# Fitting a helical minibinder to the loops of a CHRD domain

The site on this target, a CHRD domain-containing protein from Hymenobacter, posed a mixed chemical problem. Nonpolar side chains from helical and strand segments lay among loops, one rich in glycine and another carrying aromatic, charged and polar groups. A binder had to cover the nonpolar surface without leaving buried polar groups short of hydrogen-bond partners.

Target sequence: MLKKLASGFLFLLSLATFSACDQFDLNDLRKKAPPSLPEISLSARLTGSQLVPAGTGGLGSFTATYNQQTNVLAYTVAFNTSLAGAISVQELHLHRGAAGTVGPIAYTLPSTTNGTITLTKADEALLLDGSLYVDAETRFREGQPLVAVSRGAIMRQ

Starting minibinder, 89 residues: SEEAAEQAALAEREMREAVPIFEDMFDKYPKMTREQFSEYAKANRRKIKKFKNEDARENAMSIFPNVVYNIFKRMGGGGEEVAAVMAGQ

All structures were predicted, and each outcome reflects a computed assessment of the interface, not a measured affinity. In each round, a script made several replacements together in the reference, meaning the best design up to that point. Target residues are marked as such below, and all others belong to the binder.

## Helices 1 and 3 against the target loops

Round 1 introduced E58D, P65A and V67W into helix 3, and the variant scored far below the starting design. P65 had rested on target A54 and G55 and V67 on target F140, while E58 only grazed the surface. No reliable binding arrangement was predicted afterwards. Tryptophan may have been too bulky for the valine's space, although its effect was not isolated.

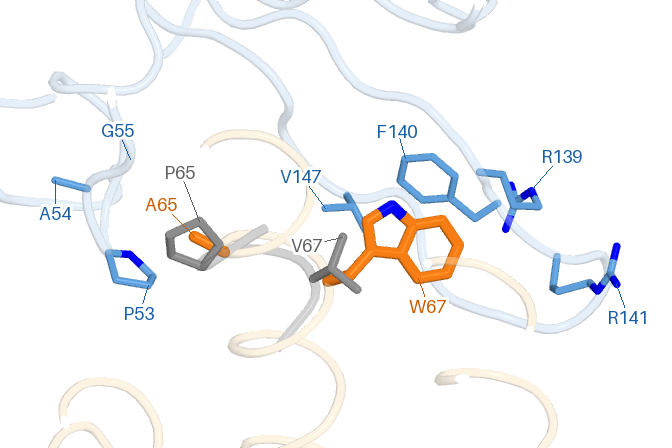
V67W and P65A are overlaid on the earlier pose near target A54, G55 and F140, with old side chains gray, new ones orange and target residues blue. These views use one predicted model apiece and draw its polar contacts as dashes; the text follows the consensus of the predictions, so the two can differ.

In round 2, R16S, E23Y and Y69R sent computed binding sharply down. R16 had hydrogen-bonded to the backbone of target G85, E23 had formed a salt bridge with target R141, and Y69 had covered target P53. The variant could not be placed with confidence, perhaps because widely separated supports were altered at once.

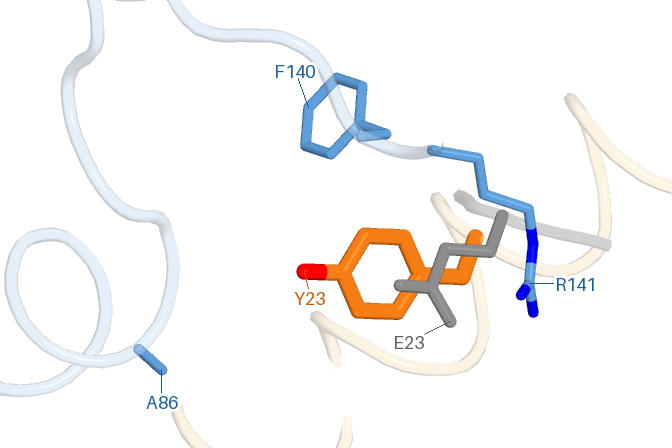
E23Y is shown with target A86, F140 and R141.

Round 3 paired E23Q with N66Q, and the modelled interface improved. Q23 gave up the salt bridge but stayed against target F140 and R141, adding a hydrogen bond to the backbone of target F140. N66 had scarcely reached the target, whereas Q66 lay against target L51 and A148 and bonded to the backbone of target V52 and P53. Glutamine's extra methylene plausibly brought the amide within reach of that loop. Both replacements were carried into the new reference.

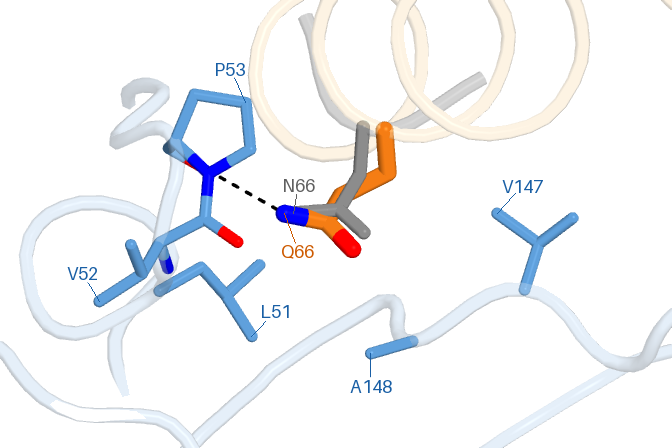
N66Q is shown with target L51, V52, P53 and A148.

## The surface around target F140

With V19I, V67S and Y69F, round 4 scored below the reference. I19 added contact with target I87, and F69 remained on target P53. S67, however, largely withdrew from target F140 and V147, which valine had touched. A small polar side chain probably suited this nonpolar patch poorly, and new hydrogen bonds from Q23 and D27 did not rescue the variant.

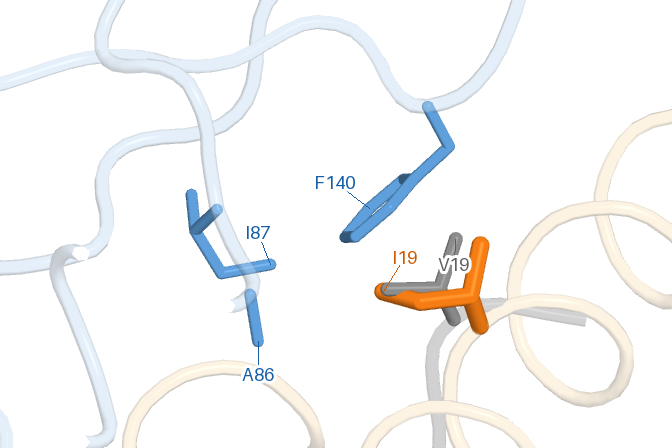
V19I is shown with target A86, I87 and F140.

Round 5 combined Y29N, N59D and R74G, and the modelled interface deteriorated severely. N59 had hydrogen-bonded to target N80, S82 and the G58 backbone, while R74 had bonded to target Q144 and leaned on target P145. Y29 had been peripheral. None of the new residues held a steady contact, and the binder shifted. Aspartate lacks asparagine's side-chain hydrogen-bond donor, which may have contributed.

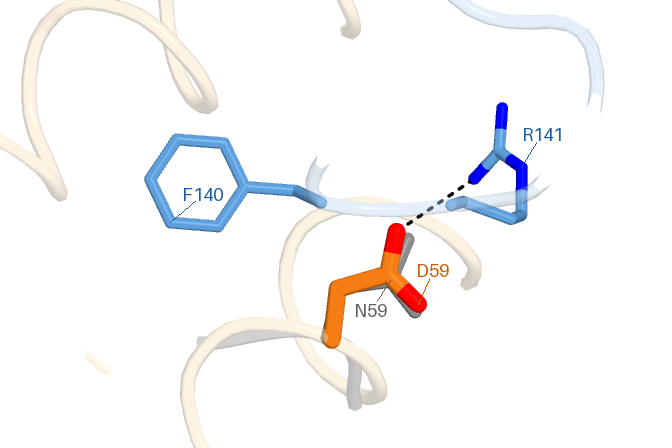
N59D is shown with target F140 and R141, with the old binder overlaid on the new pose.

Computed binding also fell steeply in round 6, after F26L, A56S and I63F. F26 had spanned target F140, R141, Q144, P145 and V147, but leucine reached only target Q144 and P145. F63 traded target F140 for target L83, and S56 lost a marginal contact with target S82. V19 also left target F140, suggesting that poorer coverage of this ring was costly.

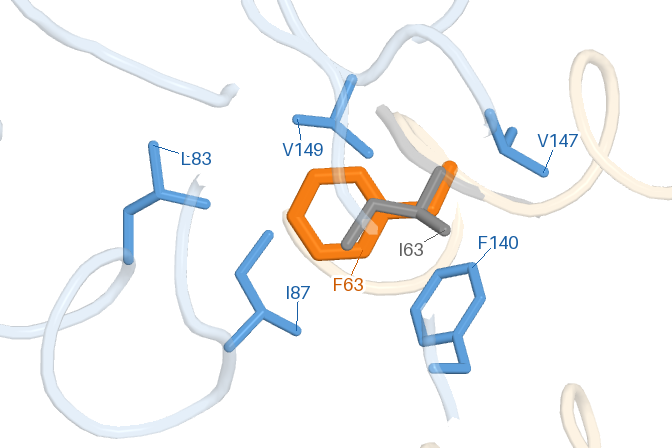
I63F is shown among target L83, I87, F140 and V149.

Round 7 brought F22Y, F26W and P65K, and scored above the reference. Y22 stayed on target F140, while W26 kept target R141, Q144 and P145 but released target F140 and V147. K65 retained proline's contact with target P53 and hydrogen-bonded to the backbone of target A54, offering a donor that proline lacks. Elsewhere, E12 gained a backbone-to-backbone bond with target S82. These bonds may have helped, but no single replacement could be credited. All three were carried forward as the new reference.

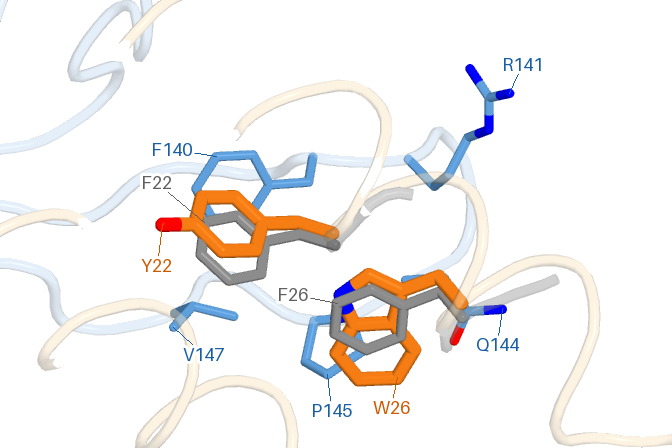
F26W and F22Y are shown with target F140, R141, Q144 and P145.

## The target P53 loop and the polar rim

In round 8, E12L, K65R and Q66E lowered computed binding. L12 still touched target S82 but lost the backbone bond there. R65 and E66 made only glancing contacts, without their predecessors' bonds to the backbone of target A54 and P53. Glutamate has glutamine's length but cannot donate to a backbone carbonyl, a likely disadvantage here. Keeping the positive charge at position 65 did not preserve lysine's contacts.

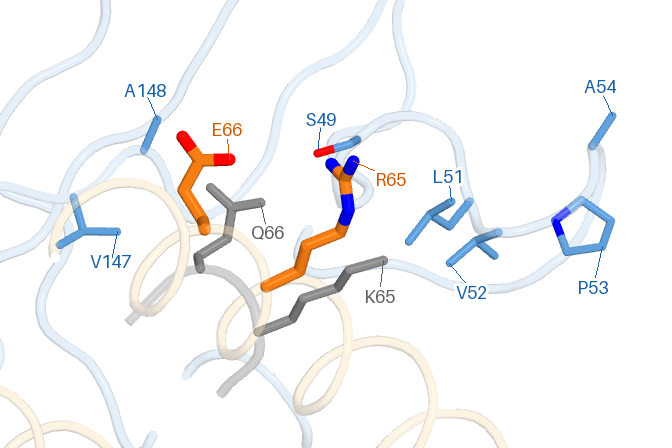
Q66E and K65R are shown with target S49, L51, P53 and A54.

The modelled interface deteriorated in round 9 under D27Q, K65W and Y69V. Neutral Q27 remained against target R141 without the salt bridge, and W65 made no lasting contact where lysine had engaged the loop. V69 still met target P53. Q23 also lost its bond to the backbone of target F140, so the loss of polar interactions was a plausible cause.

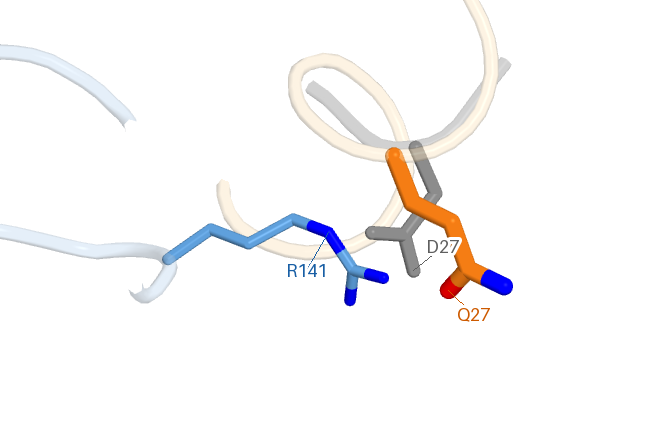
D27Q is shown beside target R141.

Round 10 tested E12M, D27N and D55P, which scored far below the reference. M12 lay on target S82 and A86 without the backbone bond, and N27 exchanged the salt bridge to target R141 for a hydrogen bond. P55 only brushed target L83, against which aspartate had rested. Having no backbone NH, proline may also have disturbed helix 3.

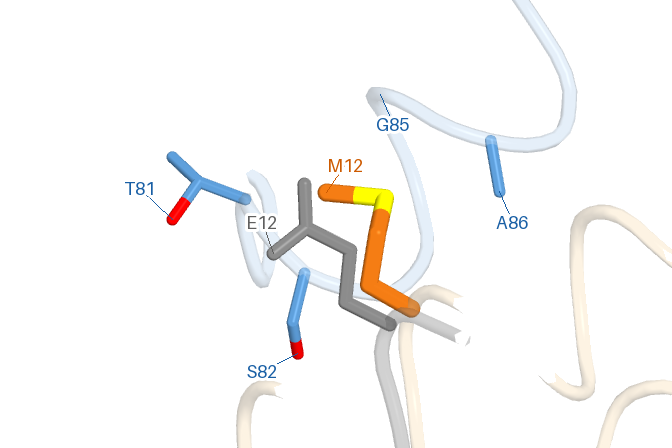
E12M is shown with target T81, S82, G85 and A86.

After N59S, Y69N and R74K in round 11, computed binding went down by a wide margin. N59 had lain along target G57, G58 and L59, bonding to the backbone, whereas serine hardly reached that loop. N69 left target P53, and K74 made only faint contact with target P145. Each new side chain was smaller, and together they appeared to fall short of the surface.

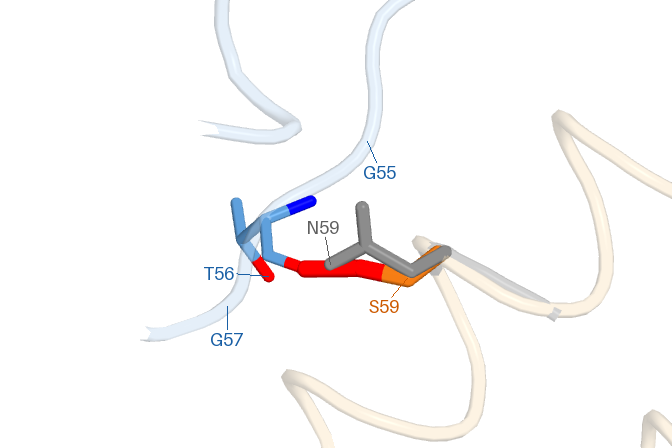
N59S is shown with target G55, T56 and G57, with the old binder overlaid on the new pose.

## The nonpolar patch and target R141

Round 12 made W26Y and V67I, leaving computed binding essentially unchanged. Y26 kept target R141 and Q144 but not target P145, and I67 met target F140 and V147 just as valine had. Exchanging one aromatic ring for another and one branched nonpolar residue for another seemed tolerated, at least in combination. The round 7 design remained the reference.

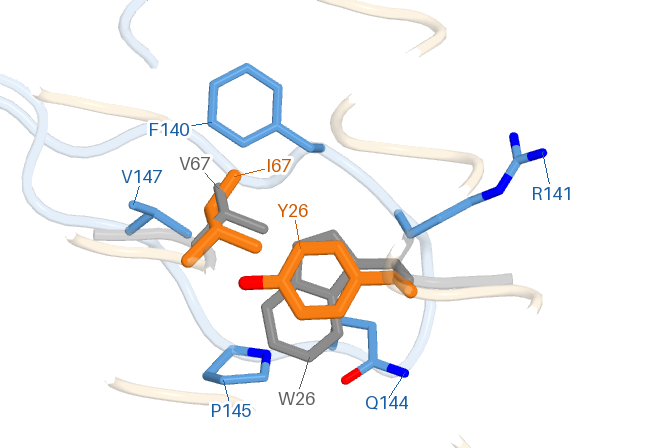
W26Y and V67I are shown with target F140, R141, Q144 and V147.

In round 13, Q23R and I63K made the modelled interface deteriorate drastically. Q23 had bonded to the backbone of target F140, and I63 had sat among target I87, F140 and V149. No dependable complex emerged for the variant. In the old arrangement, lysine would have brought charge into a nonpolar patch and arginine would have faced the like charge of target R141, so either could have been responsible.

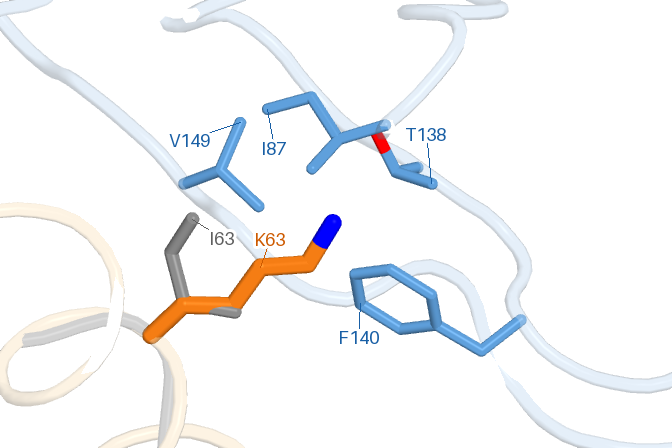
I63K is overlaid on the earlier pose among target I87, T138, F140 and V149.

## The target's glycine-rich loop and neighboring helix

The round 14 variant, with N59D and Y69R, scored far below the reference. D59 touched target L59 and bonded to target N80, but lost the bond to the backbone of target G58. R69 still lay on target P53, while E12 and M15 gave up their contacts with target S82 and L83, respectively. As in round 5, a carboxylate seemed a poor substitute for the amide, although it was again not tested alone.

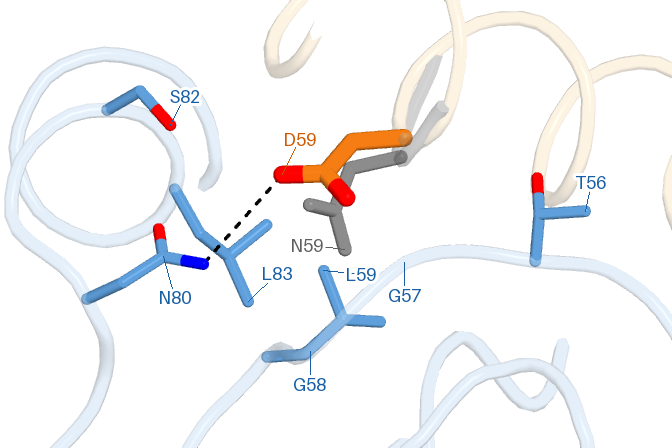
N59D is shown with target G57, G58, L59 and N80.

Round 15 applied M15R, N59E and S62D, and computed binding dropped heavily. The binder shifted, and position 15 moved from target L83 to target S82. E59 kept only target L59, whereas D62 preserved serine's contacts and added a bond to the backbone of target G57. That gain may have been outweighed by lost contacts and the cost of stripping water from neighboring acidic groups.

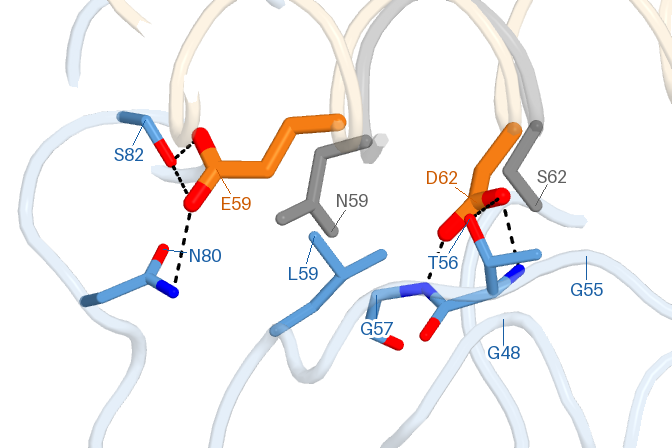
S62D and N59E are shown with target G55, T56, G57 and L59.

In round 16, the reversions Y22F and K65P, together with K73E, scored below the reference. F22 still met target F140, and position 73 had no stable contact before or after. P65 stayed on target P53 but lost the bond to target A54, and E12 released target S82. This supported the reading of round 7, though effects of the tyrosine hydroxyl or the charge reversal could not be excluded.

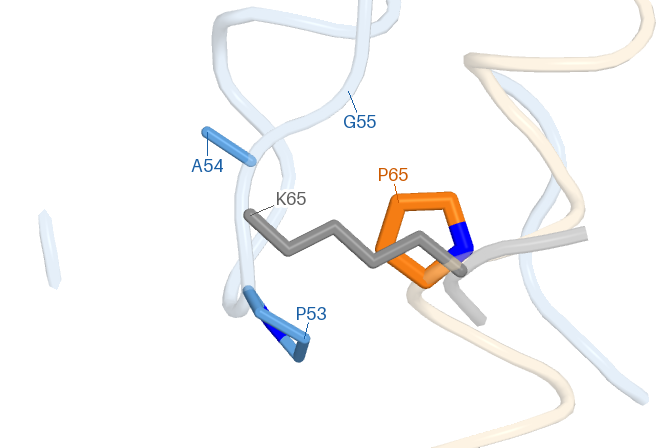
K65P is shown with target P53, A54 and G55.

Round 17 introduced A11I, M15R and I63V, and the modelled interface deteriorated. Position 11 went from marginal contact to none that persisted, and R15 lost methionine's hold on target L83. V63 retained target F140 and V149 but, being a carbon smaller, no longer reached target I87. Thinner nonpolar coverage of the target helix was a reasonable explanation.

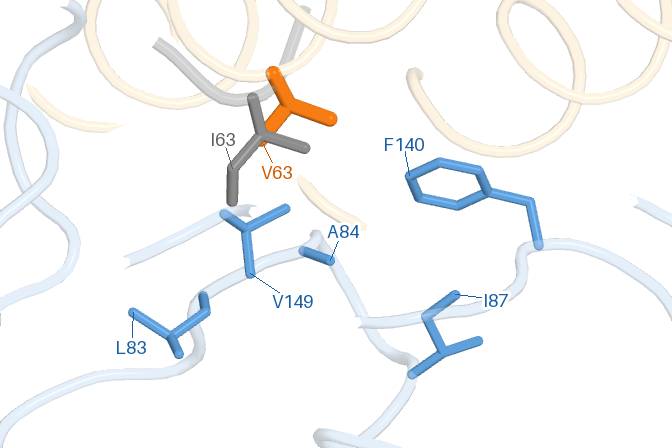
I63V is shown with target L83, I87, F140 and V149.

With N59V, S62H and Q66I in round 18, computed binding went far down. H62 spread over more of the target and bonded to the backbone of target T56 and V149. V59 and I66 made nonpolar contacts but lost the bonds to the backbone of target G58 and P53, respectively. Broader contact apparently did not compensate for removing the amides, and histidine's bulk may have carried its own cost.

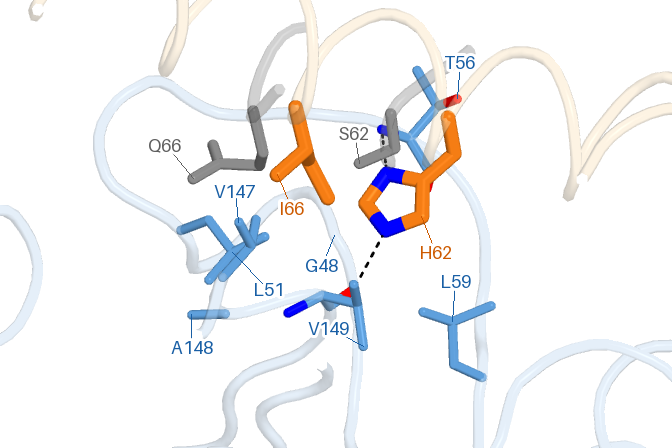
S62H and Q66I are shown with target L51, T56, V147 and V149.

## The interface as a whole

The best design was that of round 7, which scored far above the start and had a confidently predicted interface. It carried F22Y, E23Q, F26W, P65K and N66Q.

Final sequence: SEEAAEQAALAEREMREAVPIYQDMWDKYPKMTREQFSEYAKANRRKIKKFKNEDARENAMSIFKQVVYNIFKRMGGGGEEVAAVMAGQ

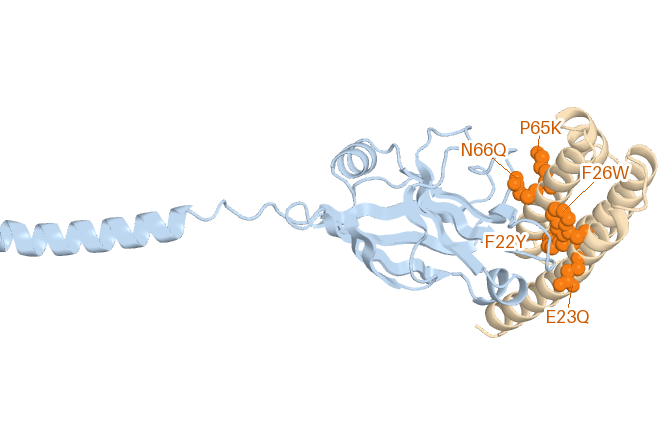
The final complex is shown with the target pale blue, the binder pale orange and side chains that differ from the start as orange spheres.

Because replacements always came in groups, the preferences of single positions remained inferences. At the nonpolar patch formed by target I87, F140, V147 and V149, the predictions favored isoleucine at binder position 63 and valine or isoleucine at 67. Along helix 1, they favored M15 and V19 against the target helix, Y22 on target F140, and a large aromatic residue at 26, with tryptophan and tyrosine appearing comparable. Beside these, Q23 bonded to the target backbone and acidic D27 paired with target R141.

Along the glycine-rich loop, the predictions favored hydrogen-bonding side chains of suitable length. N59, S62, K65 and Q66 engaged the backbone of target G58, T56, A54 and P53, respectively, while Y69 and R74 covered target P53 and P145. Every variant that replaced N59 scored far below its reference. The changes to avoid, by these predictions, were acidic or nonpolar substitutes for the amides at 59 and 66, charge or altered size at 63, a very bulky or small polar residue at 67, arginine at 15, and loss of the negative charge at 27.